Target sequence: MNIISPGLIVLQRDIAILRKATERSSWGWLRPCLPAPSTACLRLFQIWDNQIMSAKAATRLLITVGNETVSALLDDTPSGRAFAAMMPLVLTLSDYSQTEKVADLPGQLTTDGAPRSHAASIGDITYYAPWGNLAIFYKPFPSARGLVRLGRIEGSLSPLLASGAYQAHLEIAPTNS

Starting binder sequence: DELVIVFEYETDNPELRYAARRGIDNNKEKILESEEMLRRFLEKLREIFREFFNVDVDVERWRENGEIRIRLTFRPRSQ

Predicted complex (target, then binder):
Amino acid sequence: MNIISPGLIVLQRDIAILRKATERSSWGWLRPCLPAPSTACLRLFQIWDNQIMSAKAATRLLITVGNETVSALLDDTPSGRAFAAMMPLVLTLSDYSQTEKVADLPGQLTTDGAPRSHAASIGDITYYAPWGNLAIFYKPFPSARGLVRLGRIEGSLSPLLASGAYQAHLEIAPTNS
Amino acid sequence: DELVIVFEYETDNPELRYAARRGIDNNKEKILESEEMLRRFLEKLREIFREFFNVDVDVERWRENGEIRIRLTFRPRSQ
């Protein structure tokens, strides 16, 4: 986890080391981007049959990485609906701790009515309320206070498992209107 | 010159370690920007840990070998 390293002394403990080189940046690929405001909306064709749905029709999210698209089902909860209302989004996802893909969100989500903690399952889309970031888990994660489930990836996670940082385009699946 | 800030946090609670590391990582650019931004981050961290984890965070800060050292110690709050 130590990425930039000219001349650092590291104590033998659980530590996080922040470095800023004042002479040059040796990290062309290290861009902790603050999310730029993005109004780009990519609508990928996702067609499903118009089945008669109950009054609680599921909200489906499409996540596109490169030429691959996965779908997710968003929970009908205050947090899930607030997340859906942010769409469309372009997020930069990157790996965190080899358990999850994380991104900043353009705003905070309500956690009204959410359980105080959640243990993530593989495929969970979550919000980490203490610091306000999105996290999509590809390994199980033990119960953590402030972790709020927003929904779940349907099917394969493989398009999301790319290494490094990458852009993902998130949109609510098109409806017939 | 190189600005180096070293955070050290002692806890056997993996939930607190995760939260501390995530906060430092998410705020890395602000933390490195100035002493005032570091101070504001530490205040926000204390508020978050009190709100979400019901712990107080003691912060020790010193300089060692040209580096800024910060030790976080977590104490469960008495009711």
């Amino acid at each position: 986890m130590n990425i930039i390293s000219p001349g650092l002394i590291v104590l033998q403990r659980d530590i996080a080391i922040l470095r800023k080189a004042t002479e040059r940046s040796s990290w062309g690929w290290l861009r902790p981007c603050l999310p730029a405001p993005s109004t780009a909306c990519l609508r990928l064709f996702q067609i499903w049959d118009n089945q008669i749905m109950s009054a609680k029709a599921a909200t489906r999210l499409l996540i596109t990485v490169g030429n691959e698209t996965v779908s997710a089902l968003l929970d009908d909860t205050p947090s899930g609906r607030a997340f859906a209302a942010m769409m469309p989004l372009v997020l930069t996802l990157s790996d965190y701790s080899q358990t999850e893909k994380v991104a900043d969100l353009p705003g905070q989500l309500t956690t009204d009515g959410a359980p105080r903690s959640h243990a993530a399952s593989i495929g969970d889309i979550t919000y980490y309320a203490p610091w306000g970031n999105l996290a999509i888990f590809y390994k199980p994660f033990p119960s953590a206070r402030g972790l709020v489930r927003l929904g779940r990836i349907e099917g394969s996670l493989s398009p999301l498992l790319a290494s490094g940082a990458y852009q993902a385009h998130l949109e609510i699946a098109p409806t017939n209107s | 010159d190189e600005l180096v800030i070293v955070f050290e946090y002692e806890t056997d609670n993996p939930e607190l370690r995760y939260a501390a590391r995530r906060g430092i990582d998410n705020n890395k650019e602000k933390i490195l920007e100035s002493e005032e931004m570091l101070r504001r981050f530490l205040e926000k961290l204390r508020e978050i840990f009190r709100e979400f984890f019901n712990v107080d965070v003691d912060v020790e800060r010193w300089r060692e070998n040209g580096e800024i050292r910060i030790r976080l110690t977590f104490r469960p709050r008495s009711q």

The target is a cyclophilin-like fold protein from an uncultured Cohaesibacter species. Its site combines strand residues Tyr96, Glu100, Tyr128 and Asn133 with loops carrying Pro130, Trp131 and Arg145. The 79-residue minibinder starts with two helices against this surface and its first strand paired with a segment near the target's N-terminus.

All structures here are predicted, and each outcome reflects a computed assessment of the interface rather than a measurement. Residues below belong to the binder unless marked as the target's.

## Candidate 1

Problem: What does Glu15Trp + Leu45Ile, one change in each helix, do to the starting design?

Solution: It underperforms badly in silico. Glu15 originally forms a salt bridge with target Arg145 and hydrogen-bonds to its backbone, while Leu45 rests against target Trp131. Losing the charge pair is a plausible cause, but the variant cannot be placed reliably, so its contacts are unknown.

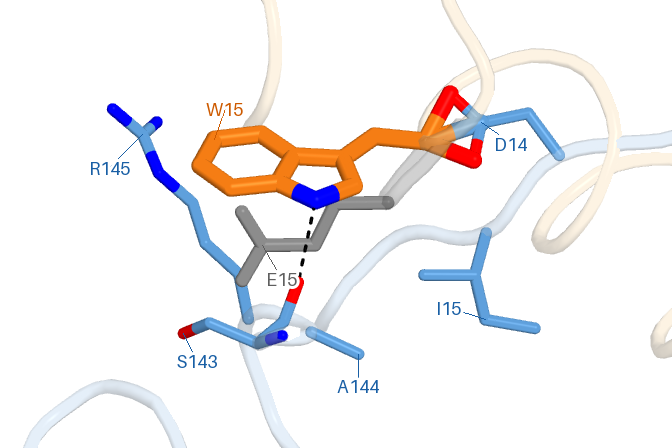
Glu15Trp near target Ala144 and Arg145, with the old side chain gray, the new one orange and target residues blue. In every panel, a dashed line is a polar contact in that particular model; the description keeps to bonds found in a majority of the models.

## Candidate 2

Problem: How does Val4Asp + Ile24Phe + Leu32Val, in the first strand and helix, fare?

Solution: It outperforms the start in silico and becomes the baseline. Positions 24 and 32 give up their packing around target Leu18, and Asp4 only grazes target Leu8. The binder moves, losing its backbone pairing with target Ala16, Leu18 and Lys20, while Arg22 gains contact with target Val102. That pairing appears dispensable, although the contacts do not readily explain the gain.

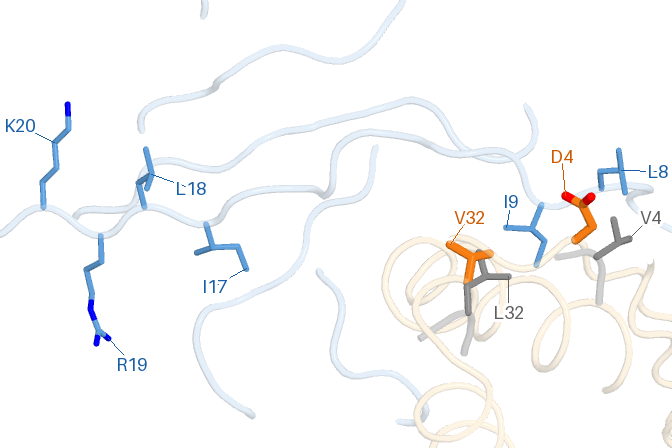
Leu32Val and Val4Asp, with target Leu8, Ile9 and Ile17 through Lys20.

## Candidate 3

Problem: What follows from Asp25His + Asn26Thr in the first helix?

Solution: The pair underperforms the baseline by a wide margin in silico. His25 still meets target Tyr96 but lacks aspartate's hydrogen bond to it, and Thr26 drops asparagine's bond to target Asn133. These lost polar links may account for the decline.

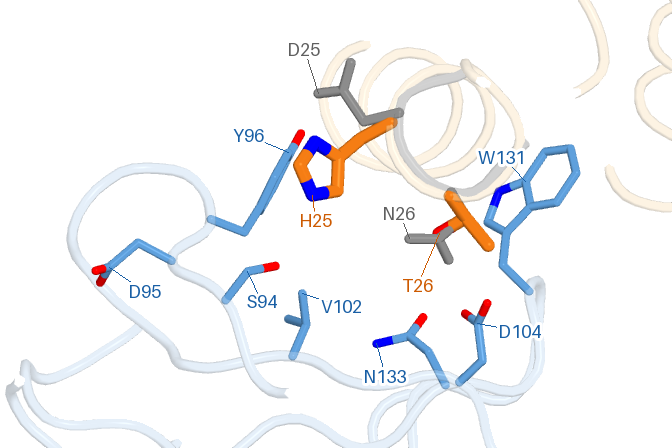
Asp25His + Asn26Thr beside target Tyr96, Trp131 and Asn133.

## Candidate 4

Problem: Ala19Ser + Phe41Tyr adds a hydroxyl to each helix. What is the effect?

Solution: In silico, this outperforms the baseline, and both changes carry forward. Ser19 keeps alanine's backbone hydrogen bond to target Trp131 and adds side-chain bonds to target Tyr128 and Trp131. Tyr41 lies against that tryptophan as phenylalanine does, and Asn26 switches its bond from target Asn133 to the tryptophan's backbone. Serine's compact hydroxyl seems well suited to the polar groups on these rings, though Tyr41 may contribute.

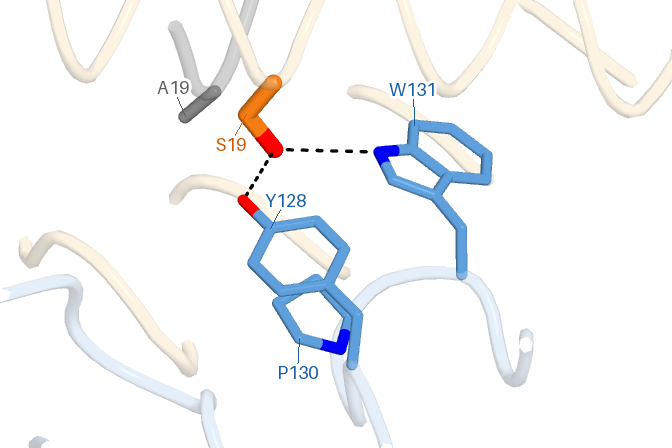
Ala19Ser with target Tyr128, Pro130 and Trp131.

## Candidate 5

Problem: How does the second helix respond to Phe49Leu + Phe52Gln?

Solution: The candidate greatly underperforms in silico, with no dependable placement. In the baseline, Phe52 covers target Ala129, Pro130 and Gly146, while Phe49 skims target Trp131. Polar glutamine probably suits that nonpolar patch less well than a ring.

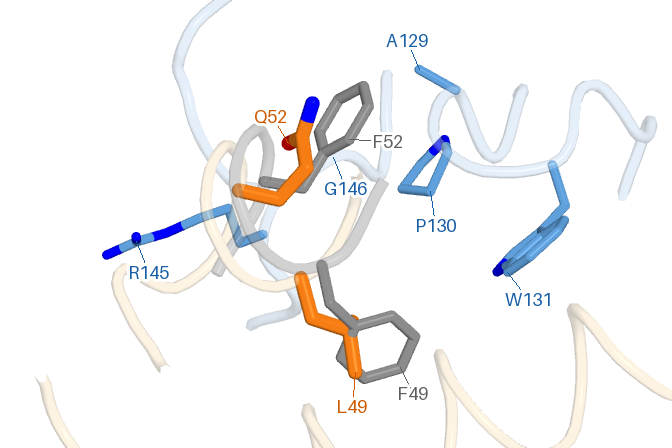
Phe49Leu + Phe52Gln near target Ala129, Pro130, Trp131 and Gly146.

## Candidate 6

Problem: Where does Tyr18Phe + Phe52Asn + Phe53Trp, spanning both helices, leave the design?

Solution: It underperforms heavily in silico, and its docking is uncertain. Baseline Tyr18 sits among target Tyr96, Tyr128 and Phe141 and hydrogen-bonds to target Glu100, which phenylalanine's side chain cannot do. Removing the Phe52 ring or enlarging Phe53 beside target Arg145 could also hurt.

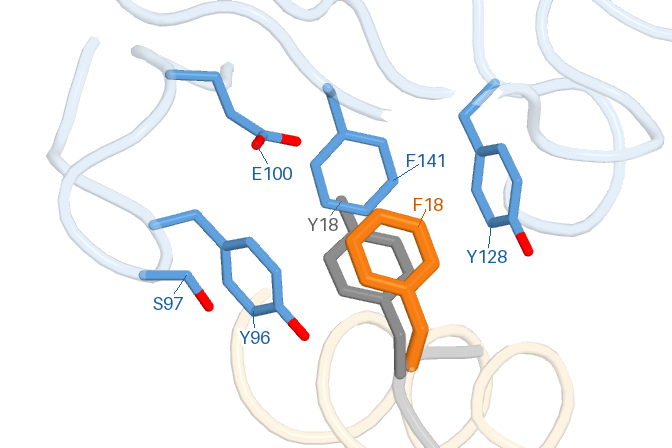
Tyr18Phe among target Tyr96, Glu100, Tyr128 and Phe141.

## Candidate 7

Problem: What about Thr11Arg + Asp12His, in the loop before the first helix?

Solution: This also underperforms sharply in silico, yielding no trustworthy complex. Thr11 only brushes target Val10 and Asp12 has no lasting partner, so the contacts leave the result unexplained. The loop's charge or shape may matter.

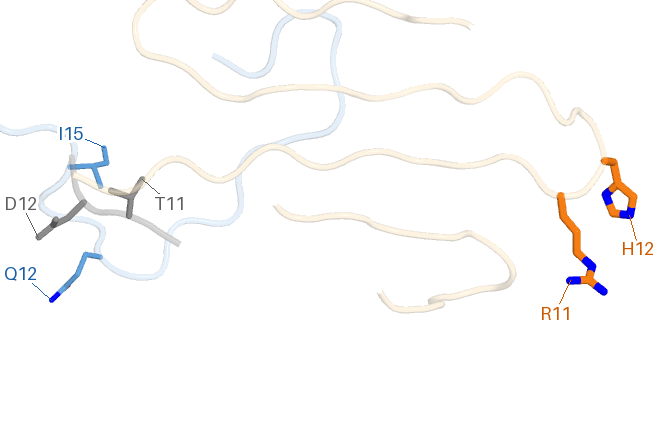
Thr11Arg + Asp12His laid onto the earlier design's pose, near target Gln12 and Ile15.

## Candidate 8

Problem: How does Glu8Tyr + Ser19Leu + Phe24Thr, in the first strand and helix, compare?

Solution: It underperforms severely in silico and finds no clear orientation. Baseline Glu8 touches target Ile9, while Phe24 has no stable contact. Leucine cannot supply serine's side-chain hydrogen bonds and may crowd target Tyr128 and Trp131, although its share of the loss is unknown.

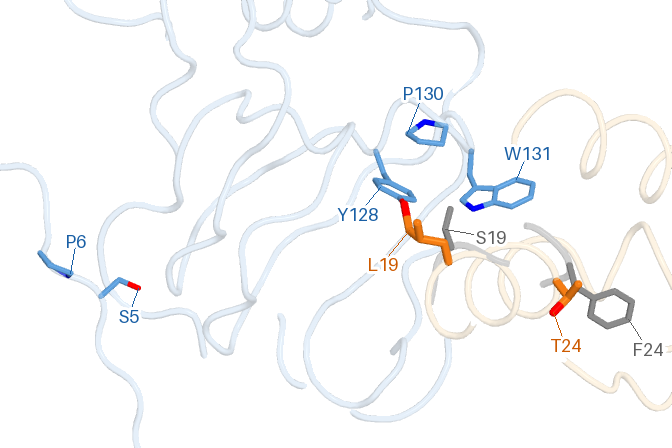
Ser19Leu and Phe24Thr, with target Ser5, Pro6, Tyr128 and Trp131.

## Candidate 9

Problem: Gly23Trp + Asp25Tyr + Phe52Tyr enlarges three helical residues. What happens?

Solution: In silico, the trio underperforms markedly. Trp23 now leans on target Trp131, Tyr25 trades the hydrogen bond to target Tyr96 for one to target Ser94, and Tyr52 keeps phenylalanine's contacts. Tyr41 and Lys44, however, leave target Trp131 as the binder moves. The added bulk may displace more useful packing than it creates.

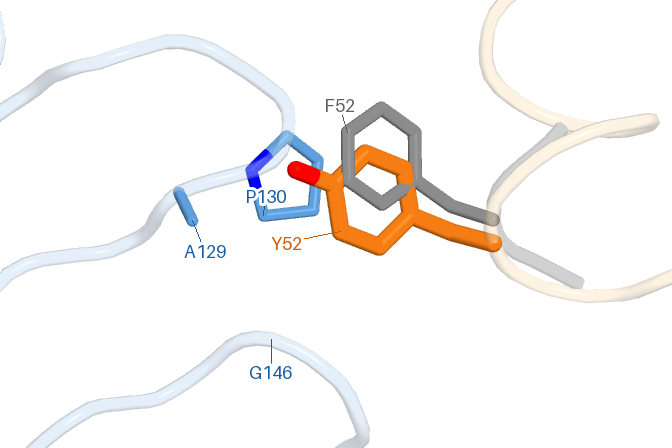
Phe52Tyr by target Ala129, Pro130 and Gly146, with the old binder laid onto the new pose.

## Candidate 10

Problem: What comes of placing three amides in the helices with Ser19Asn + Arg22Asn + Glu51Gln?

Solution: The design underperforms by far in silico, without a credible arrangement on the target. Baseline Arg22 stretches across target Tyr96, Tyr128 and Trp131, a span probably beyond asparagine. Ser19's bonds are also at risk, whereas Glu51 scarcely reaches target Arg116.

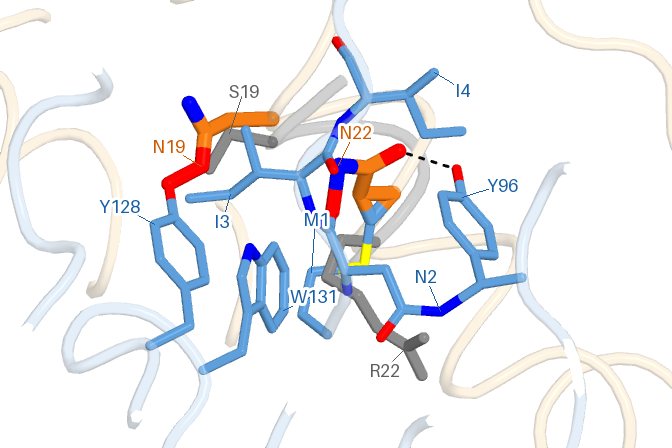
Arg22Asn and Ser19Asn, with target Tyr96, Tyr128 and Trp131.

## Candidate 11

Problem: Phe7Leu + Leu45Ile + Ile48Met swaps hydrophobic residues in the first strand and second helix. Does it matter?

Solution: Yes, it strongly underperforms in silico. Leu7 loses faint contacts, while Ile45 and Met48 retain their predecessors' partners at target Pro130 and Trp131. Elsewhere, Tyr18 leaves target Tyr128 and Asn26 returns to target Asn133, though Arg22 gains a salt bridge to target Glu100. Side-chain shape may govern how the helices settle.

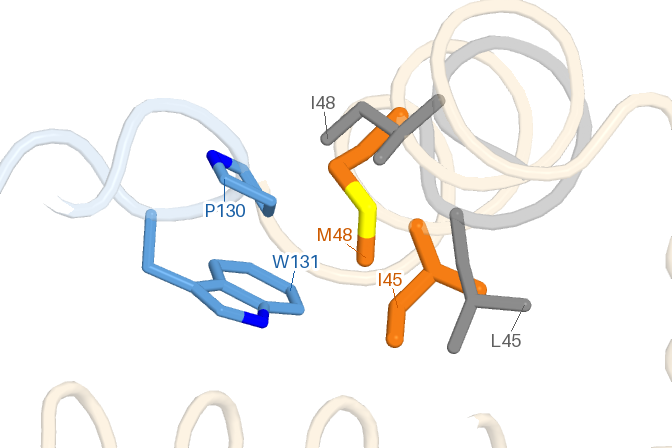
Ile48Met and Leu45Ile beside target Pro130 and Trp131.

## Candidate 12

Problem: What results from Thr11Val + Arg22Lys + Leu45Arg, across the loop and both helices?

Solution: It underperforms steeply in silico, leaving the new contacts undetermined. Lysine keeps Arg22's charge but lacks the flat guanidinium group that suits aromatic neighbors. Arg45 puts charge where leucine meets target Trp131. Either could be costly, and Val11 cannot be excluded.

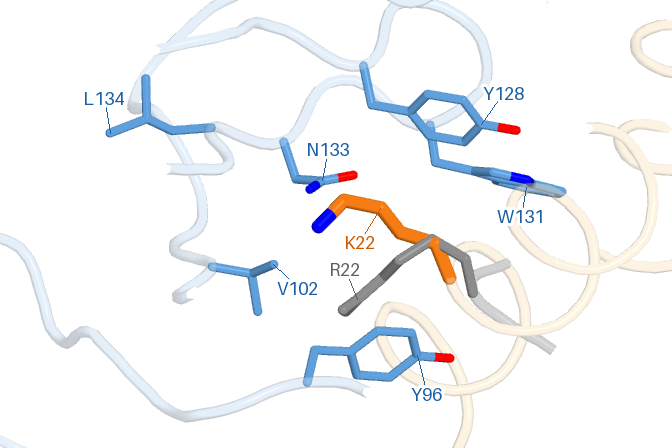
Arg22Lys laid onto the earlier design's pose, among target Tyr96, Tyr128 and Trp131.

## Candidate 13

Problem: How does trimming a side chain in each helix, Ser19Ala + Ile48Ala, turn out?

Solution: The trimmed binder substantially underperforms in silico. Ala19 retains only the backbone bond to target Trp131, and Ala48 reaches target Pro130 but no longer the tryptophan. New bonds from Arg22 to target Glu100 and Asn133 apparently cannot compensate.

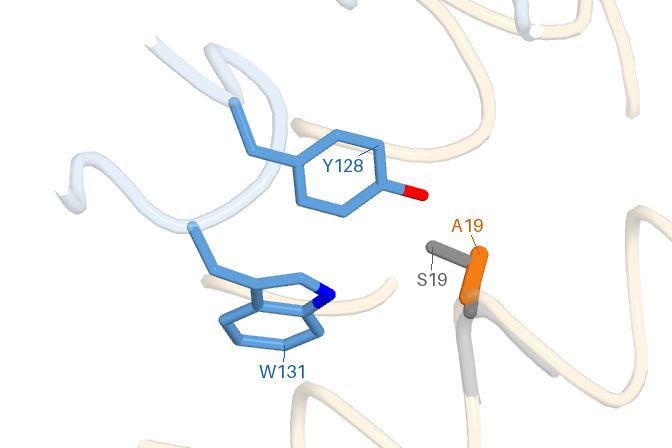
Ser19Ala near target Tyr128 and Trp131, with the old binder laid onto the new pose.

## Candidate 14

Problem: And Ile5Val + Ser19Ala + Phe24Ile, in the first strand and helix?

Solution: It underperforms in silico, though less drastically than the previous candidate. Positions 5 and 24 lack persistent target contacts before and after. Serine's side-chain bonds disappear again, and Leu45 slips off target Trp131. This supports a role for the hydroxyl without isolating it.

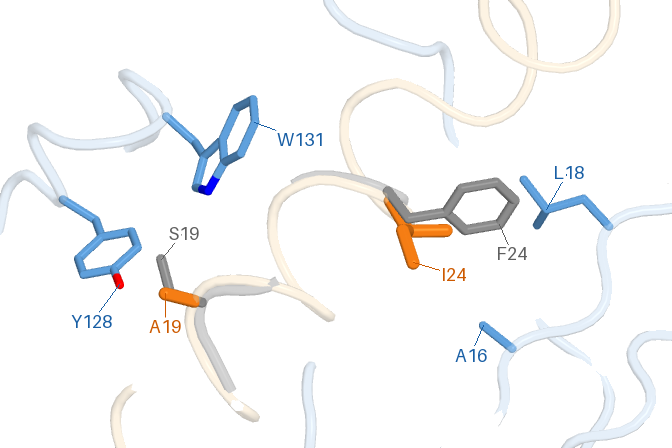
Ser19Ala and Phe24Ile with target Ala16, Leu18, Tyr128 and Trp131, the old binder laid onto the new pose.

## Candidate 15

Problem: What does Glu15Asp + Arg22Tyr + Lys28Tyr do along the first helix?

Solution: In silico it underperforms badly, and no convincing complex emerges. The shorter aspartate may struggle to reach target Arg145, and tyrosine may fit poorly among the target rings that Arg22 spans. Lys28 has no regular contact to lose.

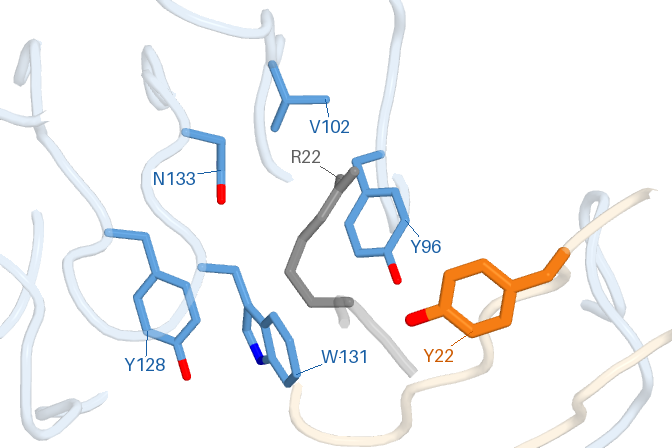
Arg22Tyr laid onto the earlier design's pose, beside target Tyr96, Tyr128 and Trp131.

## Candidate 16

Problem: How does Asp12His + Phe24Ile, in the loop and first helix, perform?

Solution: It underperforms by a large margin in silico. Neither position holds the target before or after. The binder repositions and Asn26 regains its bond to target Asn133, which hardly explains the loss. An indirect effect on the binder's shape is possible.

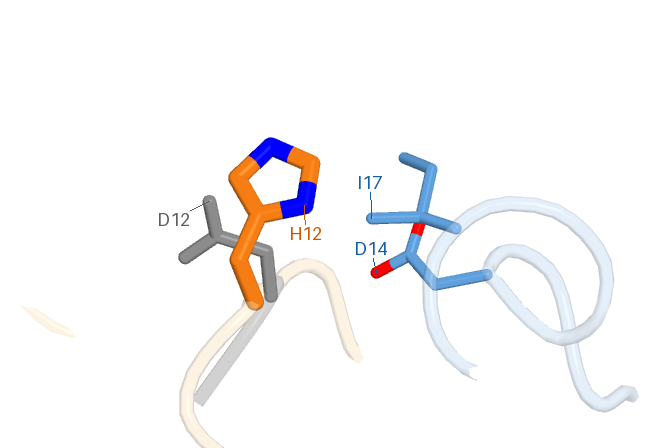
Asp12His near target Asp14 and Ile17, with the old binder laid onto the new pose.

## What the predictions favor

The best design is candidate 4, carrying Val4Asp + Ala19Ser + Ile24Phe + Leu32Val + Phe41Tyr. It outperforms the start in silico, and its interface is predicted with confidence.

Final sequence: DELDIVFEYETDNPELRYSARRGFDNNKEKIVESEEMLRRYLEKLREIFREFFNVDVDVERWRENGEIRIRLTFRPRSQ

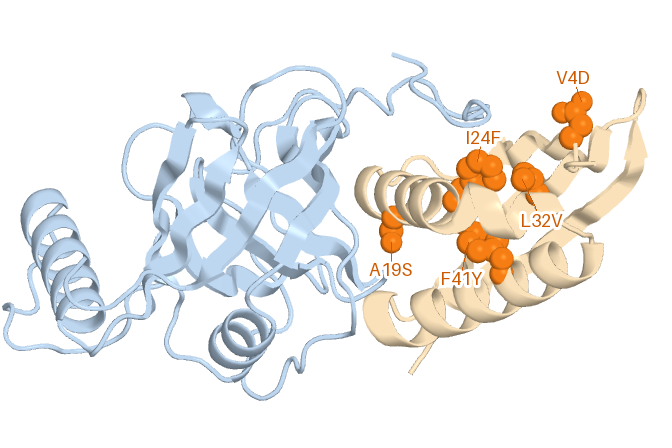
The final complex, with the target pale blue, the binder pale orange and side chains that differ from the start as orange spheres.

On the first helix, the predictions favor glutamate at 15 for target Arg145, tyrosine at 18 for target Glu100 and nearby rings, a small hydroxyl at 19 for target Tyr128 and Trp131, and arginine at 22 across the aromatic cluster. Asp25 and Asn26 add hydrogen bonds to target Tyr96 and the target Trp131 backbone.

On the second helix, they favor Tyr41, Lys44, Leu45 and Ile48 gathered around target Trp131, with phenylalanines at 52 and 53 against target Pro130 and Arg145, respectively.

They disfavor combinations that remove these hydrogen bonds, replace Arg22, add bulk to the first helix's contact face, or shrink, reshape or charge the hydrophobic contacts. They also favor keeping Asp12 and Phe24, despite their lack of direct partners. Because every candidate combines changes, each of these preferences remains an inference.